# Minibinder design against a Ferrimonas YheU family protein

Target, a YheU family protein from Ferrimonas: MLIDYATLKSTLDPDTLNNLCREFLIRQIGDEGFDHTDSAGLADGITKVQLALARGELVVEYSEAEESVAIRRREELVSLDQNGSCPV

Starting binder: SSEEEEERRKFVKALAKLLPYIENWDNYSKSERRFYIRMFKAAFRRYAEPAAEVGVSDDDLDRDPKRVFKRLRRYVEEYKASQ

The two are predicted to dock like this:
Amino acid sequence: MLIDYATLKSTLDPDTLNNLCREFLIRQIGDEGFDHTDSAGLADGITKVQLALARGELVVEYSEAEESVAIRRREELVSLDQNGSCPV
Amino acid sequence: SSEEEEERRKFVKALAKLLPYIENWDNYSKSERRFYIRMFKAAFRRYAEPAAEVGVSDDDLDRDPKRVFKRLRRYVEEYKASQ
Repeated sequence: MLIDYATLKSTLDPDTLNNLCREFLIRQIGDEGFDHTDSAGLADGITKVQLALARGELVVEYSEAEESVAIRRREELVSLDQNGSCPV
Repeated sequence: SSEEEEERRKFVKALAKLLPYIENWDNYSKSERRFYIRMFKAAFRRYAEPAAEVGVSDDDLDRDPKRVFKRLRRYVEEYKASQ
């Protein structure tokens, strides 16, 4: 189930939203990403994730199995769009 | 006050984005319903003062979510009519 980013931004506490972005960024970099990403680089990356979410390049998906939300790349959801629930 | 009106405006904005999703309430799975209940609870926590003005609580959502949604939709409609 896809969740509109503007809805999440208006509803969730900002710290919760930032943690979601940080988790996505860490997964994209991998386990050793901290070796080349300092705290300033991480903050810049979080800002870029938020911009990509605002542009629709990244989306938020709710997982029923995990009962949690995660950020996904829009192009990774092509097969999920076959449910007919995604406006893209 | 100006701060109170701004918080009320933000609450109404959040509700206006959430409420269209619950139009599909009867078709949601149990897990999807829990997700939206958590979203409304997060909004009540973030915008506590206007949520108190409506008279809605987390417990009300757990007991009778459709009644809460009806009250929230009415609140949004009344706010917009007063602008």

All structures and binding outcomes below were computed, not measured.

## K17S/R46T

K17S/R46T likely disfavored complex formation strongly, and the starting design remained the incumbent. Binder K17, in helix 1, had rested against target A6 and T7, while R46, in helix 2, had hydrogen-bonded to the backbone of target K9, S10 and L12. The variant had no reliable docked structure. Both replacements probably lacked reach, but their effects could not be separated.

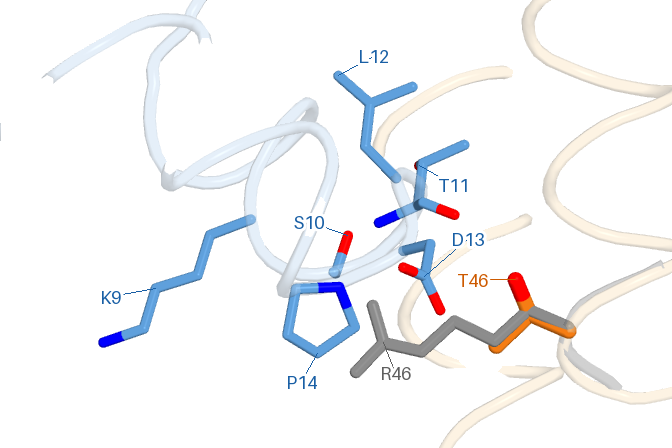
R46T overlaid on the earlier design's pose near target K9, S10 and L12, with the old side chain gray, the new one orange and target residues blue. Throughout, dashed lines are the polar contacts of just the one model drawn; the text counts only contacts that most of the models share.

## E32R/M39L

With E32R/M39L, the binder was predicted to bind much more avidly, and this variant became the incumbent. In helix 2, E32 had held a negative charge beside target E64. R32 formed a salt bridge there and kept the contact with target M1. L39 only grazed target L8, T11 and L12, whereas M39 had nestled against L8 and T11.

Elsewhere, binder L18 gained contact with T11, and Y21 and S31 gained hydrogen bonds to the backbones of target D4 and E64, respectively. Binder R38 lost its bond to the target E67 backbone. Turning repulsion into attraction was a plausible explanation, though neither substitution was tested alone.

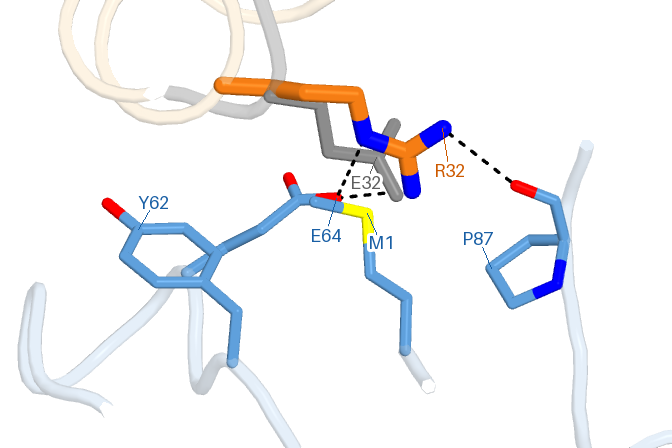
E32R with target M1, Y62 and E64.

## L18A/R46E

Under L18A/R46E, predicted binding was far worse, with no dependable pose, and the incumbent stayed. Binder L18 had lain against target T7 and T11, which alanine would struggle to reach. Glutamate at 46 could not donate the hydrogen bonds that arginine had offered the target backbone. Either loss might have been responsible.

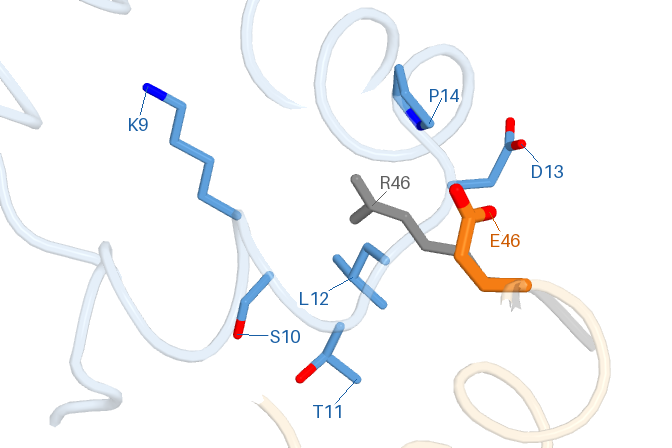
R46E overlaid on the earlier design's pose, beside target K9, S10 and L12.

## L18F/Y21H

In the presence of L18F/Y21H, modelled binding appeared greatly diminished, and the pair was dropped. In helix 1, L18 had touched target T7 and T11, and Y21 had touched T7 while bonding to the D4 backbone. No trustworthy complex emerged. Phenylalanine may have crowded the threonines, or the shorter histidine may have fallen short of D4.

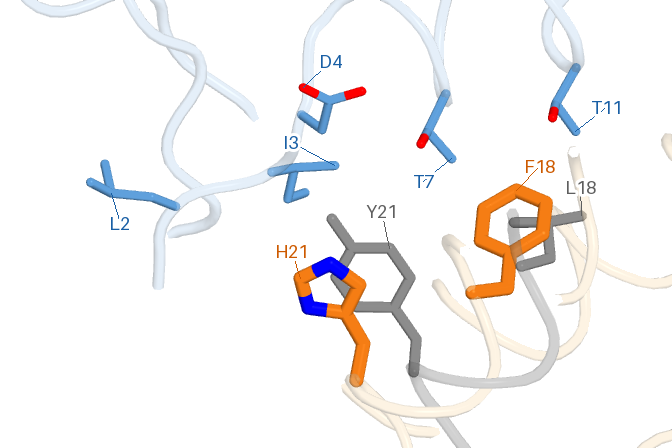
L18F/Y21H with target D4, T7 and T11.

## E6R

E6R likely left complex formation essentially unaffected and was not kept. Position 6, in binder helix 1, had no persistent target contact with either side chain, so the charge reversal apparently had no partner to act on.

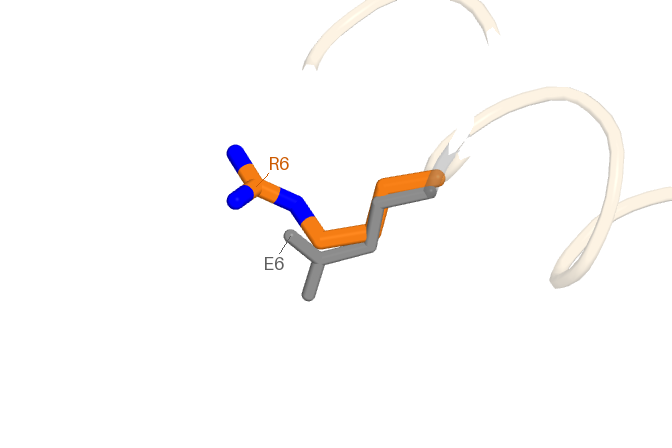
E6R, with no target residue close enough to draw.

## K17E/L39A

With K17E/L39A, the binder was expected to bind far less avidly, and the incumbent stood. Binder K17 had contacted target A6 and T7, and L39 had brushed L8, T11 and L12. The variant could not be placed reliably. Glutamate may have been repelled by nearby target D4, or alanine may have left a gap beside the target leucines.

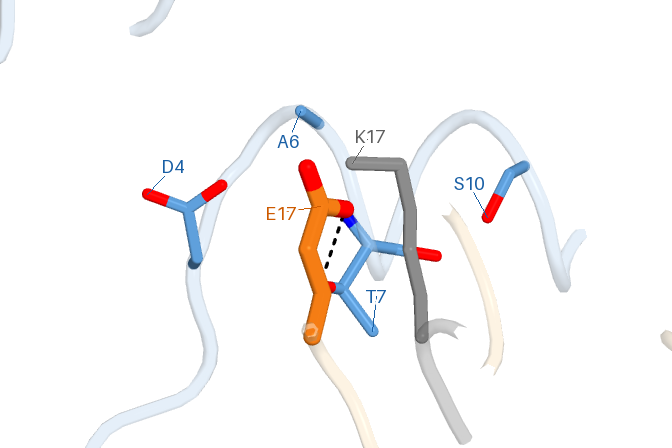
K17E with target D4, A6, T7 and S10.

## R32N

Under R32N, computed binding was much worse, without a credible pose, so R32 was retained. This single substitution showed how much the prediction depended on position 32. Asparagine is short and neutral, so it could not form the salt bridge to target E64 and probably covered less of target M1.

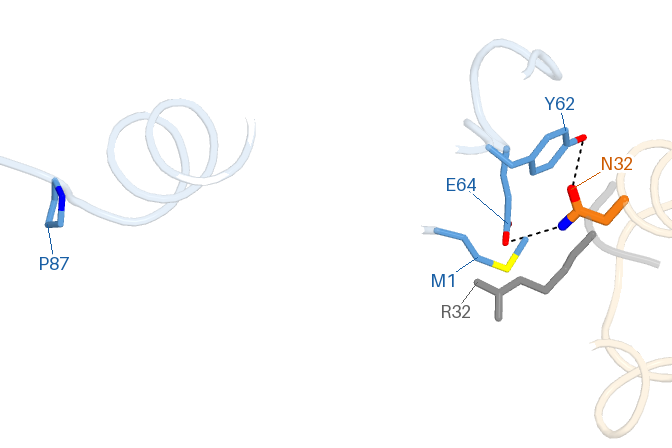
R32N with target M1, Y62 and E64.

## L18F/Y36L

In the presence of L18F/Y36L, predicted binding appeared sharply diminished, and the incumbent was unchanged. Binder L18 had met target T7 and T11, and Y36, in helix 2, had leaned on target M1. No well-defined complex remained to inspect. This was another poor result involving F18, which hinted that the ring fitted badly, although Y36L could also have contributed.

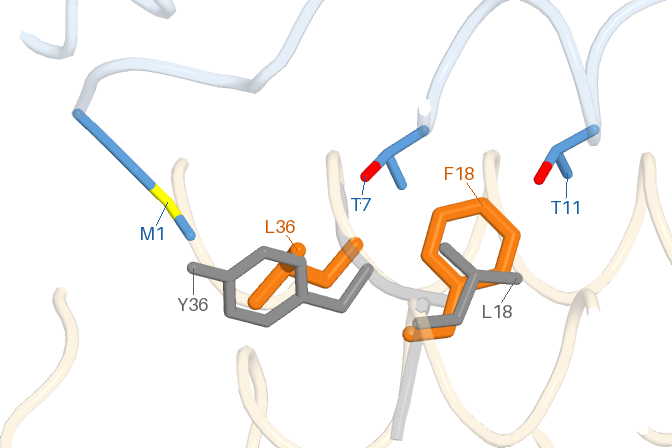
L18F/Y36L with target M1, T7 and T11.

## Y36L

Y36L alone likely favored complex formation, and this variant became the incumbent. Leucine kept the contact with target M1. Binder Y21 also came to touch M1, while F35 lost its M1 contact and S31 lost its hydrogen bond to the target E64 backbone. A smaller aliphatic side chain may have let the methionine settle more comfortably. The result also pointed to L18F as the liability in the preceding pair.

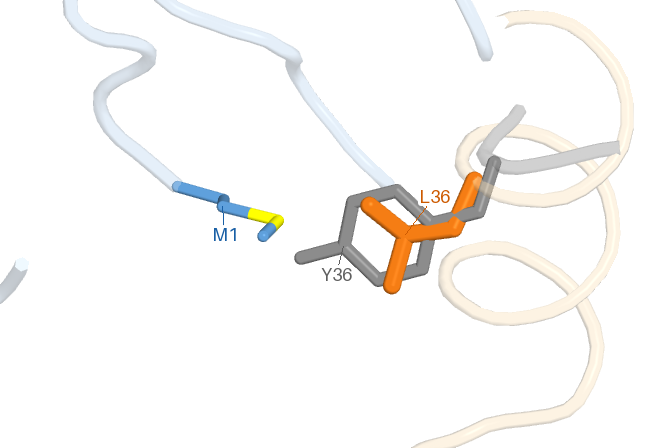
Y36L with target M1.

## K17N/A42E

With K17N/A42E, the binder was predicted to bind about as before, and neither substitution was adopted. N17 gave up lysine's contact with target A6, kept T7 and hydrogen-bonded to S10. In helix 2, A42 had only skimmed target T11 and L12, whereas the longer E42 lay against L12. These exchanges brought no evident net benefit.

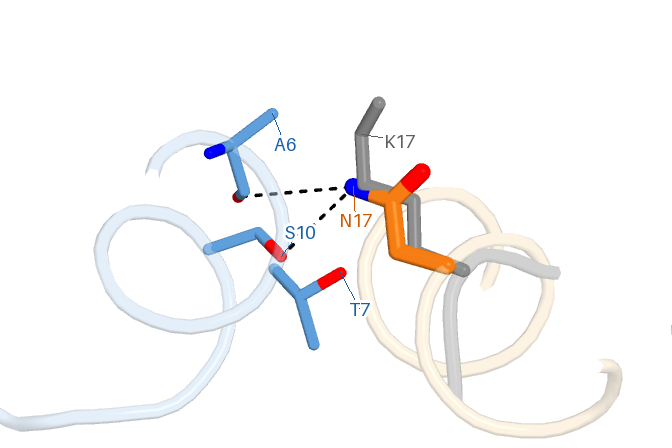
K17N with target A6, T7 and S10.

## K17N/R71I

Under K17N/R71I, modelled binding was largely unaffected, and the incumbent stayed. N17 again traded target A6 for a hydrogen bond to S10 while holding T7. Position 71, in binder helix 5, made no lasting target contact as arginine or isoleucine.

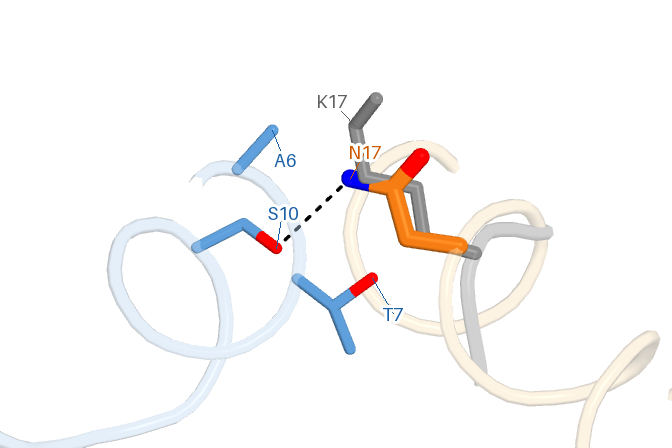
K17N beside target A6, T7 and S10.

## K17N

In the presence of K17N alone, predicted binding appeared about the same, and K17 was kept. The same exchange of target A6 for S10 occurred, and binder Y21 gained a hydrogen bond to target D4. The new bonds may have merely replaced bonds to water. Position 17 evidently did not need a positive charge.

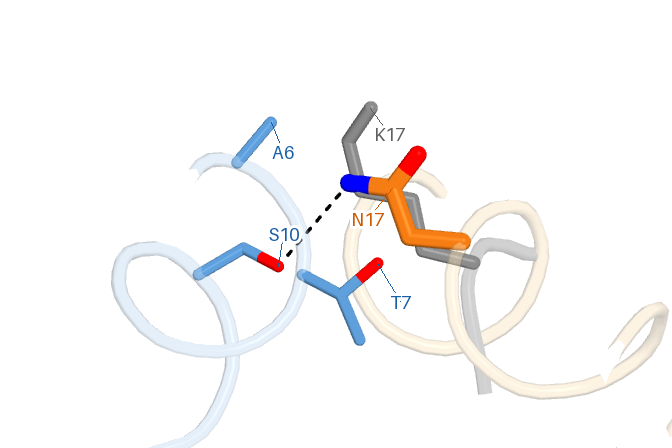
K17N near target A6, T7 and S10.

## L18A/Y21K

L18A/Y21K likely disfavored complex formation by a wide margin and was discarded, although it still gave a docked structure. A18 scarcely reached target T7 and T11, which leucine had covered. K21 kept contact with target M1 and T7 and formed a salt bridge with D4, but lost tyrosine's contact with I3 and its bond to the D4 backbone.

Binder S31 gained contact with target E64, including a backbone hydrogen bond, and L39 sat more firmly on T11. These gains apparently could not offset the thinner nonpolar packing along helix 1, though the two substitutions' shares were unknown.

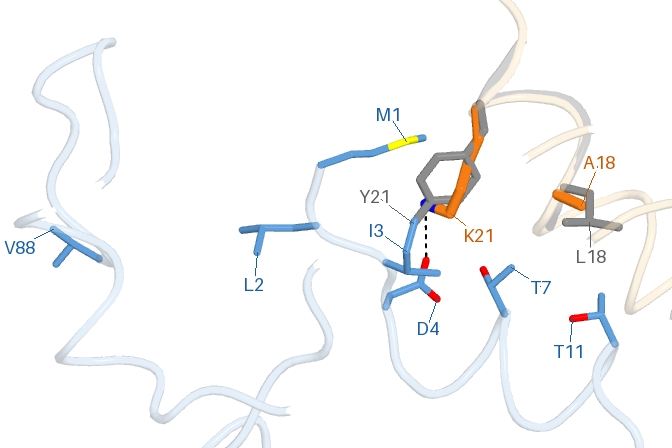
L18A/Y21K with target M1, I3, D4, T7 and T11.

## A42E

With A42E alone, the binder was expected to bind much as before, so A42 stayed. Glutamate again replaced alanine's faint contact with target T11 and L12 by firmer contact with L12. An acidic side chain beside a leucine probably had little to gain.

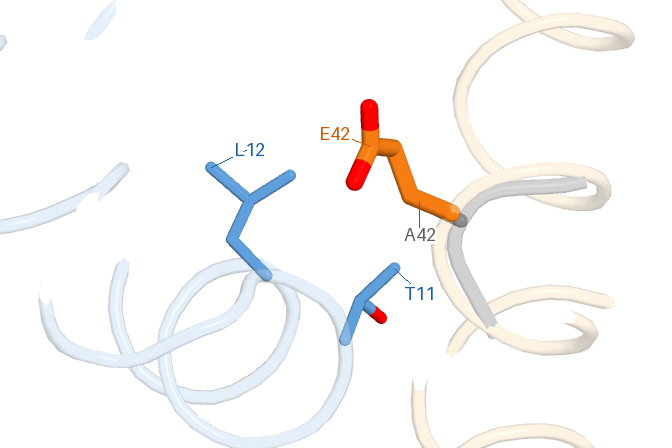
A42E with target T11 and L12.

## E5A/K30E

Under E5A/K30E, computed binding was effectively unchanged, and the pair was not carried forward. Neither binder position 5, in helix 1, nor position 30, in helix 2, engaged the target consistently before or after substitution.

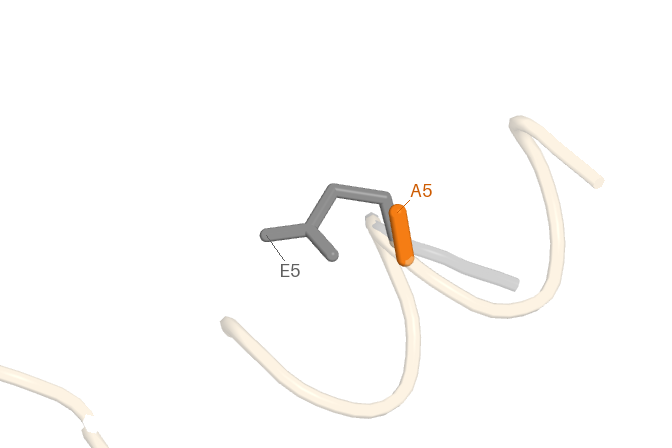
E5A, with no target residue near enough to show.

## K17L

In the presence of K17L, predicted binding appeared more or less unaffected, and the incumbent was retained. Leucine touched target T7 but not A6. Lysine, asparagine and leucine thus performed alike at this binder position, and all contacted T7.

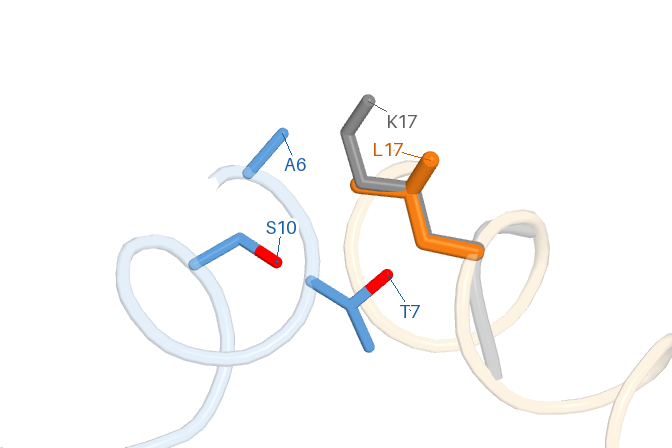
K17L with target A6, T7 and S10.

## Final design

The best design carried E32R/Y36L/M39L. It was predicted to bind far better than the starting binder, and its interface was modelled with confidence.

Final sequence: SSEEEEERRKFVKALAKLLPYIENWDNYSKSRRRFLIRLFKAAFRRYAEPAAEVGVSDDDLDRDPKRVFKRLRRYVEEYKASQ

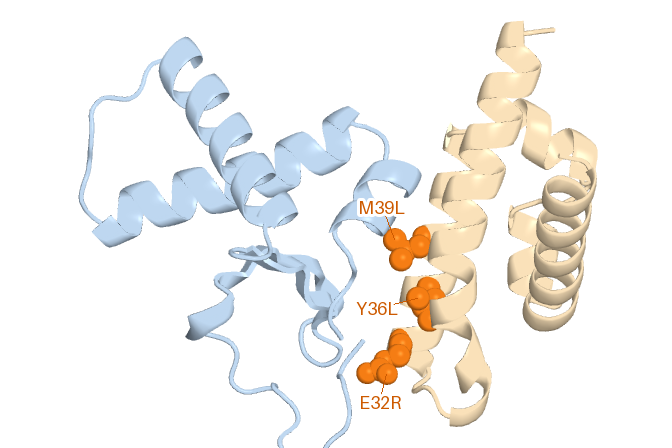
The final complex, with the target pale blue, the binder pale orange and side chains that differ from the start as orange spheres.

## What the target wants from a binder

The predictions favored a long, positive side chain at binder position 32, where arginine paired with target E64 and touched M1 and asparagine fared much worse. At 36, they preferred leucine to tyrosine against M1. Leucine at 39 was carried along with R32, without separate evidence of benefit.

They also favored keeping L18 against target T7 and T11, Y21 against M1, I3, T7 and the D4 backbone, and R46 as a hydrogen-bond donor to the backbone of K9, S10 and L12. Every variant that altered one of these was predicted to be far worse, though always as part of a pair. The case was clearest against phenylalanine at 18.

Other binder contacts went untested: aromatic F35 against target I3, Y62 and V69, the R34 salt bridge to E67, hydrogen bonds from S29 to E64 and S31 to Y62, and A14 and Y47 at S10.

Position 17 tolerated lysine, asparagine or leucine, while serine and glutamate appeared only in poorly performing pairs. Glutamate at 42 and changes at the non-contacting positions 5, 6, 30 and 71 offered no predicted gain. Overall, the predictions argued against shortening the side chains at 18, 21, 32 and 46, adding an aromatic ring at 18, or placing a negative charge beside target E64.